Researcher: The target is the HTH crp-type domain of FixK, a nitrogen fixation regulator from Azorhizobium caulinodans: KTAQERVGSFLLDLARRSGTTNASHVTEVTLAMSRQDIADFLGLTIETVSRTLTYLEEQGTISLPSSRRVLLRDRS

The starting design is an 85-residue minibinder: PPTEEERERVREEGERRYRALFREMMRLRKAGEMDEEAYERILGELHEVEDLLRRYGLVQEVHMVDFIMDVLRKIYAERKRALAQ

Structure prediction before any mutation:
């Protein structure tokens, strides 16, 4: 699995478990874990996690309004 | 009823605790040291954090703890399978 797939799957799993979804089908997740913790969990470097999050945001797949908040549109 | 300041303090404490536990779980996984004693200790600590967060109605944080407990179970199962080999 690619870094992109690992990070994406991680975010979707968190969104399903702890996300808050609004009427426009946007789900917000607050990341209580550091970038380092995410990297350790996924078997990636912190640099790779950070680059992948930026890439996903540039593609429009997620929004990063702050370092701890992620917004996802609900499309499975 | 708890104030918003009290809820925020509990949220911060709970997050600090389960973040530290998650980091310890990653260390133990990497070292191959997630034995039954470590598993039970960490699970018990996670339950304490979950109870605290639930008492203050911090539902999103409770669900984060549930996710972390699932990760703990997977690491322990992984370790047990490795030892049976």
């Amino acid at each position: 699995k690619t870094a992109q797939e690992r990070v994406g799957s991680f975010l979707l799993d968190l969104a399903r478990r702890s996300g808050t979804t609004n009427a426009s089908h946007v789900t917000e997740v607050t990341l209580a874990m550091s970038r380092q913790d995410i990297a350790d969990f996924l078997g990636l470097t912190i640099e790779t996690v950070s680059r992948t999050l930026t890439y996903l945001e540039e593609q429009g797949t997620i929004s990063l309004p702050s370092s701890r908040r992620v917004l996802l549109r609900d499309r499975s | 009823p708890p104030t918003e300041e009290e809820r925020e303090r509990v949220r911060e404490e709970g997050e600090r605790r389960y973040r530290a536990l998650f980091r310890e779980m990653m260390r133990l996984r990497k070292a191959g040291e997630m034995d039954e004693e470590a598993y039970e200790r960490i699970l018990g600590e996670l339950h304490e954090v979950e109870d605290l967060l639930r008492r203050y109605g911090l539902v999103q944080e409770v669900h984060m703890v549930d996710f972390i407990m699932d990760v703990l179970r997977k690491i322990y199962a992984e370790r047990k399978r490795a030892l049976a080999q």

How does it sit?

Modeller: All structures and binding effects here come from evaluating computed models of the interface, not from measurement. On binder helix 1, Tyr18 and Arg19 meet target Ala32, while Phe22 and Met26 cover target Met33, Asp37, Asp40 and Phe41. On helix 3, Met64, Phe67 and Val71 lie against a patch including target Phe10, Leu14 and Phe41. Binder Gln60, His63 and Asp70 add polar contacts with target Thr20 and Arg17.

Researcher: What does Glu15Arg/Phe22Tyr do?

Modeller: Binder Glu15 has no steady contact, and Phe22 rests on target Met33, Asp37 and Phe41. This candidate is predicted to bind far more weakly. No reliable pose emerges, and neither substitution can be blamed alone.

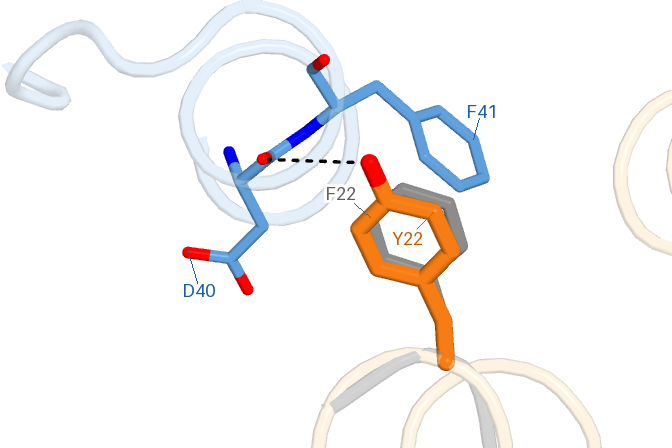
Phe22Tyr near target Asp40 and Phe41, with the old binder overlaid on the new pose, the old side chain gray, the new one orange and target residues blue. Throughout, dashed lines are the polar contacts of just the one model drawn; the text follows the consensus of the predictions, so the two can differ.

Researcher: And His63Gly/Asp66Lys?

Modeller: Binder His63 touches target Arg17 and Ser18 and hydrogen-bonds to the Arg17 backbone, while binder Asp66 only grazes that arginine. The pair comes out ahead in the prediction and becomes the parent sequence. Both new residues hardly reach the target, but binder Gln60 gains a backbone hydrogen bond with target Ser18. Less bulk may let the helix settle better, though the two effects aren't separated.

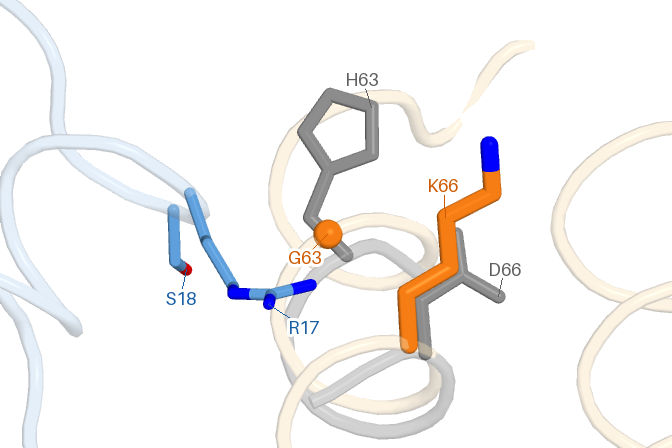
His63Gly/Asp66Lys beside target Arg17 and Ser18.

Researcher: What about Lys66His?

Modeller: The lysine, on helix 3, just brushes target Arg17. Histidine is expected to help, and it is carried forward. It is equally peripheral, so its own contacts don't explain the gain. Elsewhere, binder Phe67 picks up contact with target Phe41, and binder Gln60 loses its bond to target Ser18.

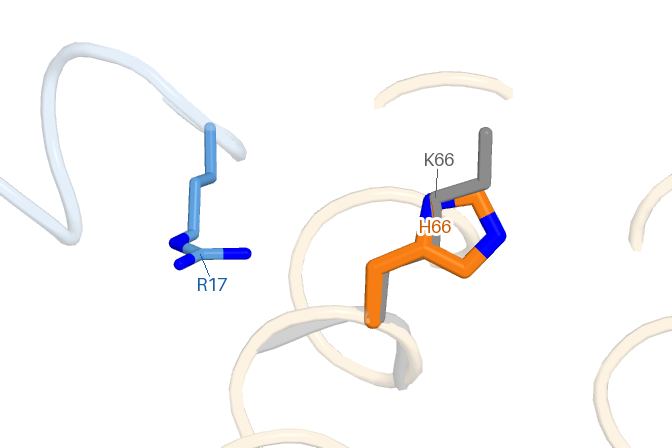
Lys66His beside target Arg17.

Researcher: How does Met25Ile/Gly63His fare?

Modeller: Binder Met25 has no consistent target contact, and Gly63 skims target Arg17 and Ser18. The calculation strongly disfavors the pair. Ile25 stays off the target and His63 recovers its original contacts, but helix 1 loses hydrogen bonds to the backbone of target Ala32 and Phe41, plus a contact with Asp40. Either substitution might shift the binder's seating.

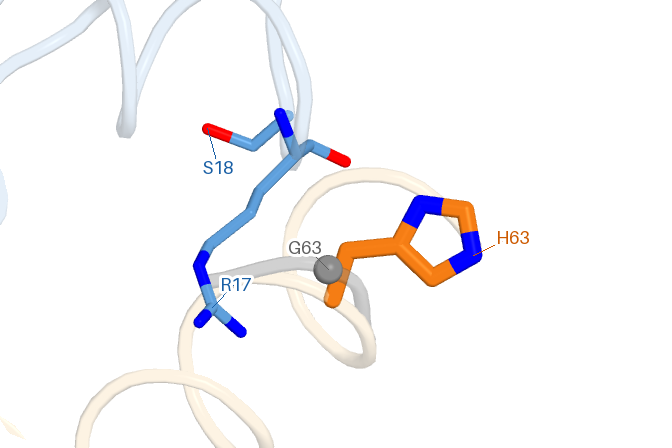
Gly63His beside target Arg17 and Ser18.

Researcher: What happens with Gln60Leu?

Modeller: The glutamine lies against target Ser18. Leucine is expected to hurt badly, and it yields no dependable pose. This polar part of the target may suit a hydrocarbon side chain poorly.

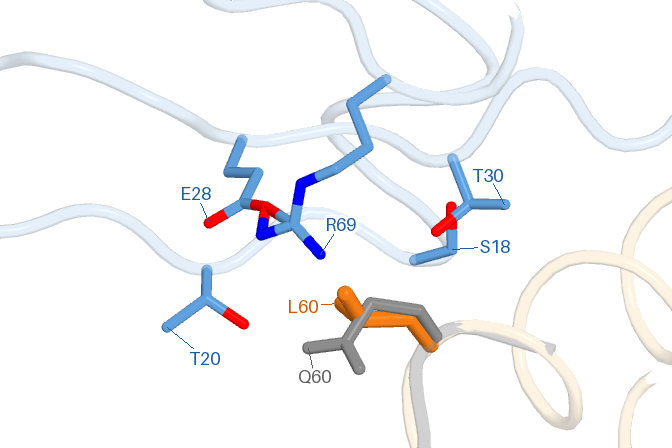
Gln60Leu near target Ser18, Thr20 and Thr30, with the old binder overlaid on the new pose.

Researcher: And Gln60Asn?

Modeller: Shortening that same glutamine beside target Ser18 is predicted to be harmless, with no real gain, so the parent sequence stays. Asparagine keeps the contact and hydrogen-bonds to target Thr20, suggesting that either amide can serve.

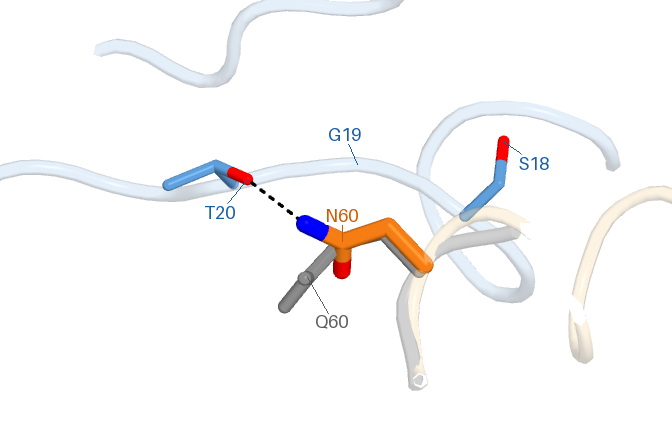
Gln60Asn with target Ser18, Gly19 and Thr20.

Researcher: What about Gln60Glu?

Modeller: This puts a similarly shaped acid where glutamine meets target Ser18. It probably comes out behind in the prediction and isn't kept. The serine contact survives, but binder Lys30 loses its packing and salt bridge with target Asp40. Together, these variants suggest a preference for a neutral amide, which can both donate and accept hydrogen bonds.

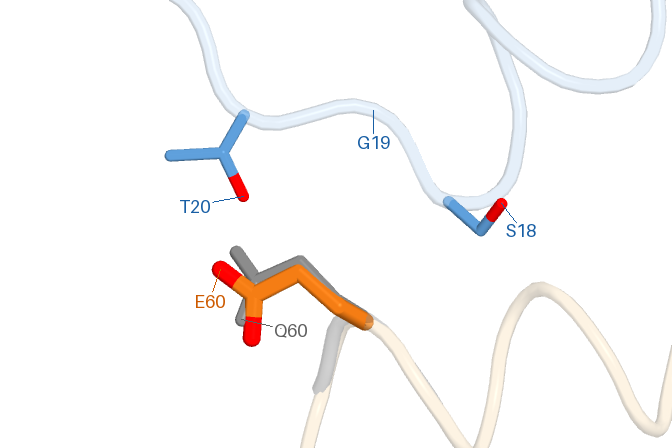
Gln60Glu with target Ser18, Gly19 and Thr20.

Researcher: How about Lys30Arg?

Modeller: That helix 1 lysine leans on target Asp40 and forms a salt bridge with it. The candidate is predicted to bind more weakly. Arginine preserves both interactions, yet binder Arg19 and Arg29 lose their hydrogen bonds to the backbone of target Ala32 and Phe41. Accommodating the larger charged group may displace the helix.

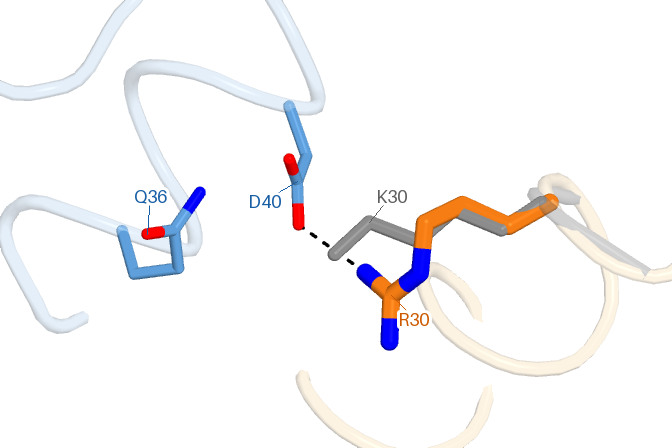
Lys30Arg near target Gln36 and Asp40.

Researcher: What does Gly63Trp/Ile68Tyr give?

Modeller: Binder Gly63 scarcely meets target Arg17 and Ser18, and binder Ile68 has no steady partner on the target. This candidate falls far behind in the prediction. Its pose is uncertain, so crowding by one or both large rings is only a guess.

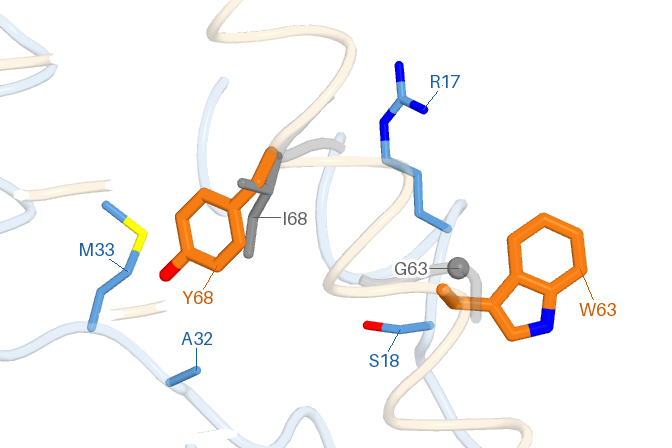
Gly63Trp/Ile68Tyr with target Arg17, Ser18, Ala32 and Met33.

Researcher: And Gly63His/Val71Leu?

Modeller: The glycine grazes target Arg17 and Ser18, and the valine sits on target Phe41. The combination is predicted to be very harmful. Histidine again bonds to the target's Arg17 backbone, leucine keeps the valine's contact, and helix 3 gains other interactions. However, binder Phe22 loses target Phe41, and binder Lys30 loses target Asp40. Gains on one helix may cost the other its fit, though neither substitution is isolated.

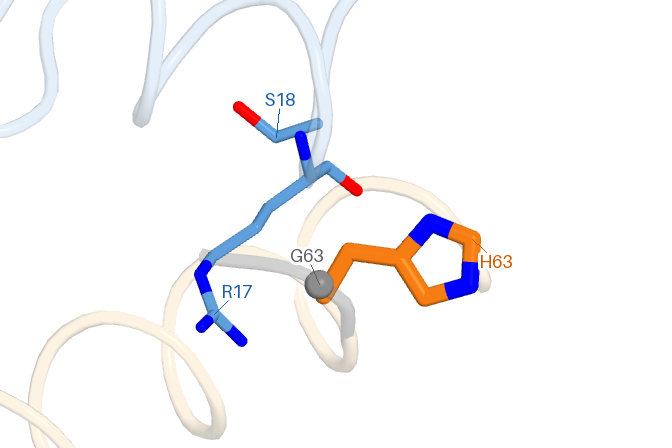
Gly63His with target Arg17 and Ser18.

Researcher: What about Arg19Tyr?

Modeller: The arginine touches target Ala32 and bonds to its backbone, but lies near the like charge of target Arg68. Predicted binding is about the same, so the parent sequence stands. Tyrosine spreads over target Ala32, Met33, Ser34 and Arg68 and bonds to the Ser34 backbone. Binder Arg23 gains packing against target Asp37, while binder Lys30 loses packing against target Asp40. These exchanges seem to cancel.

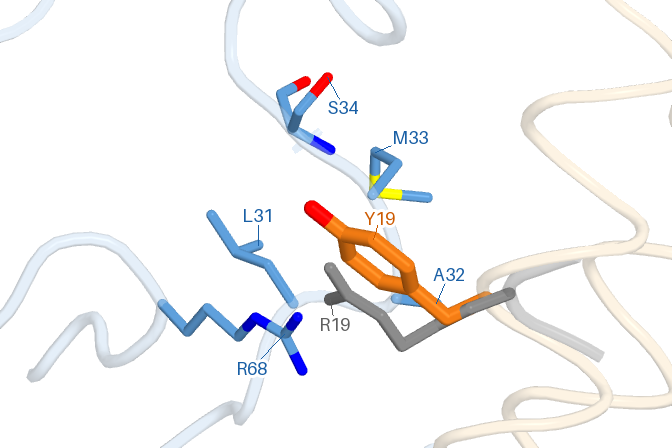
Arg19Tyr among target Ala32, Met33, Ser34 and Arg68.

Researcher: What does Phe22Tyr do alone?

Modeller: The phenylalanine nestles against target Met33, Asp37 and Phe41. Adding a hydroxyl is heavily disfavored by the calculation. The ring loses target Phe41, as does binder Met26, which also leaves target Asp40, and binder Arg29 loses its bond to the target backbone. The site probably has little room for an extra polar group.

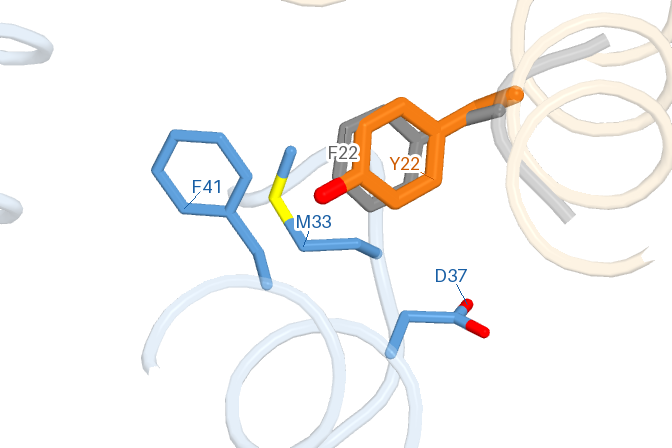
Phe22Tyr with target Met33, Asp37 and Phe41.

Researcher: And Met64Gln?

Modeller: The methionine on helix 3 contacts target Leu14, Ser18 and Ala32. This candidate is predicted to bind more tightly and becomes the parent sequence. Glutamine lies against target Ser18 and hydrogen-bonds to it and to the backbone of target Thr30. Binder Glu15 and Arg23 also gain packing against target Ala32 and Asp37, respectively. An amide of similar reach likely satisfies polar groups that methionine cannot.

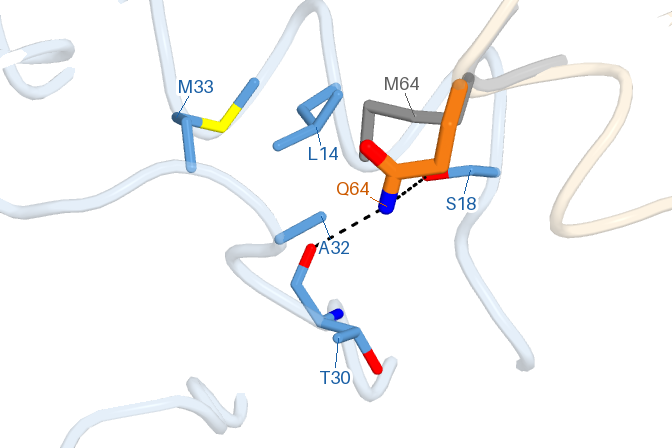
Met64Gln among target Leu14, Ser18, Thr30 and Ala32.

Researcher: How does Arg23Tyr fare?

Modeller: The arginine rests against target Asp37 in a salt bridge. Replacing it is expected to hurt greatly. There is no trustworthy pose to inspect, but losing the charge pair is a plausible cause.

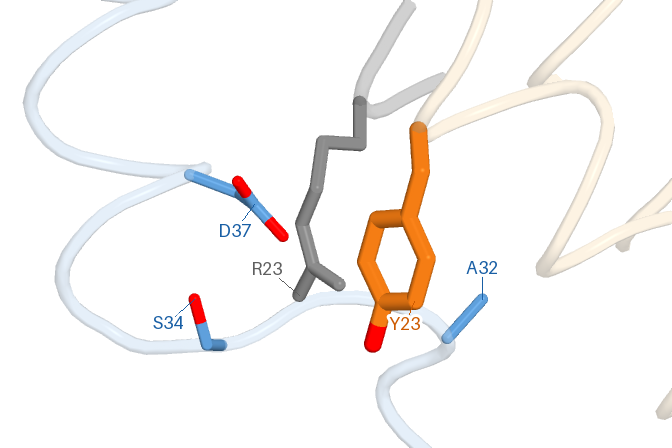
Arg23Tyr near target Ala32, Ser34 and Asp37.

Researcher: What about Gly63Asn?

Modeller: The glycine makes only glancing contact with target Arg17 and Ser18. Asparagine comes out far behind in the prediction. It touches that serine and bonds to the arginine's backbone, and binder Gln60 and Gln64 gain hydrogen bonds. Meanwhile, binder Glu15 loses target Ala32 and Arg68, and binder Phe22 loses target Met33. As in the candidates restoring histidine, a side chain here seems to engage helix 3 at the expense of helix 1.

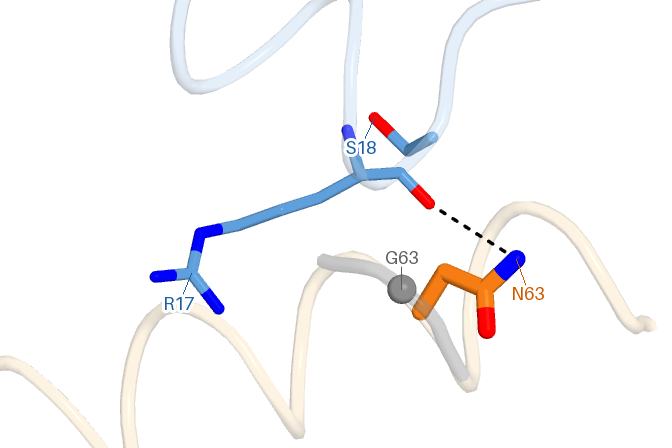
Gly63Asn beside target Arg17 and Ser18.

Researcher: Which design is best overall?

Modeller: The one carrying His63Gly/Met64Gln/Asp66His, which has a confidently modelled interface and is predicted to bind far more tightly than the start: PPTEEERERVREEGERRYRALFREMMRLRKAGEMDEEAYERILGELHEVEDLLRRYGLVQEVGQVHFIMDVLRKIYAERKRALAQ

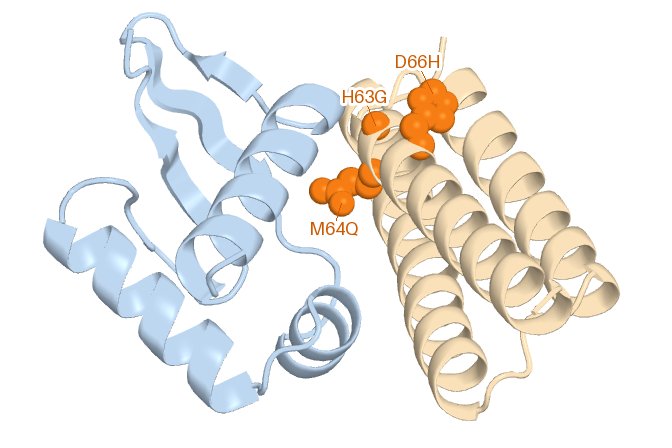
The final complex, with the target pale blue, the binder pale orange and the positions of His63Gly/Met64Gln/Asp66His as orange spheres.

Researcher: So what does this target want from a binder?

Modeller: The predictions favor a nonpolar center, with binder Phe22, Met26, Phe67 and Val71 surrounding target Phe41. Complementary charges border it: binder Glu15, Arg23, Lys30 and Asp70 pair with target Arg68, Asp37, Asp40 and Arg17, respectively. On helix 3, they favor a neutral amide at 60, glycine at 63, hydrogen-bonding glutamine at 64 and histidine over lysine at 66. Binder position 19 accepts arginine or tyrosine.

They disfavor tyrosine at binder position 22 or 23, arginine at 30, leucine and probably glutamate at 60, and added bulk at 63. Extra local contacts are not expected to help when they unseat the other helix.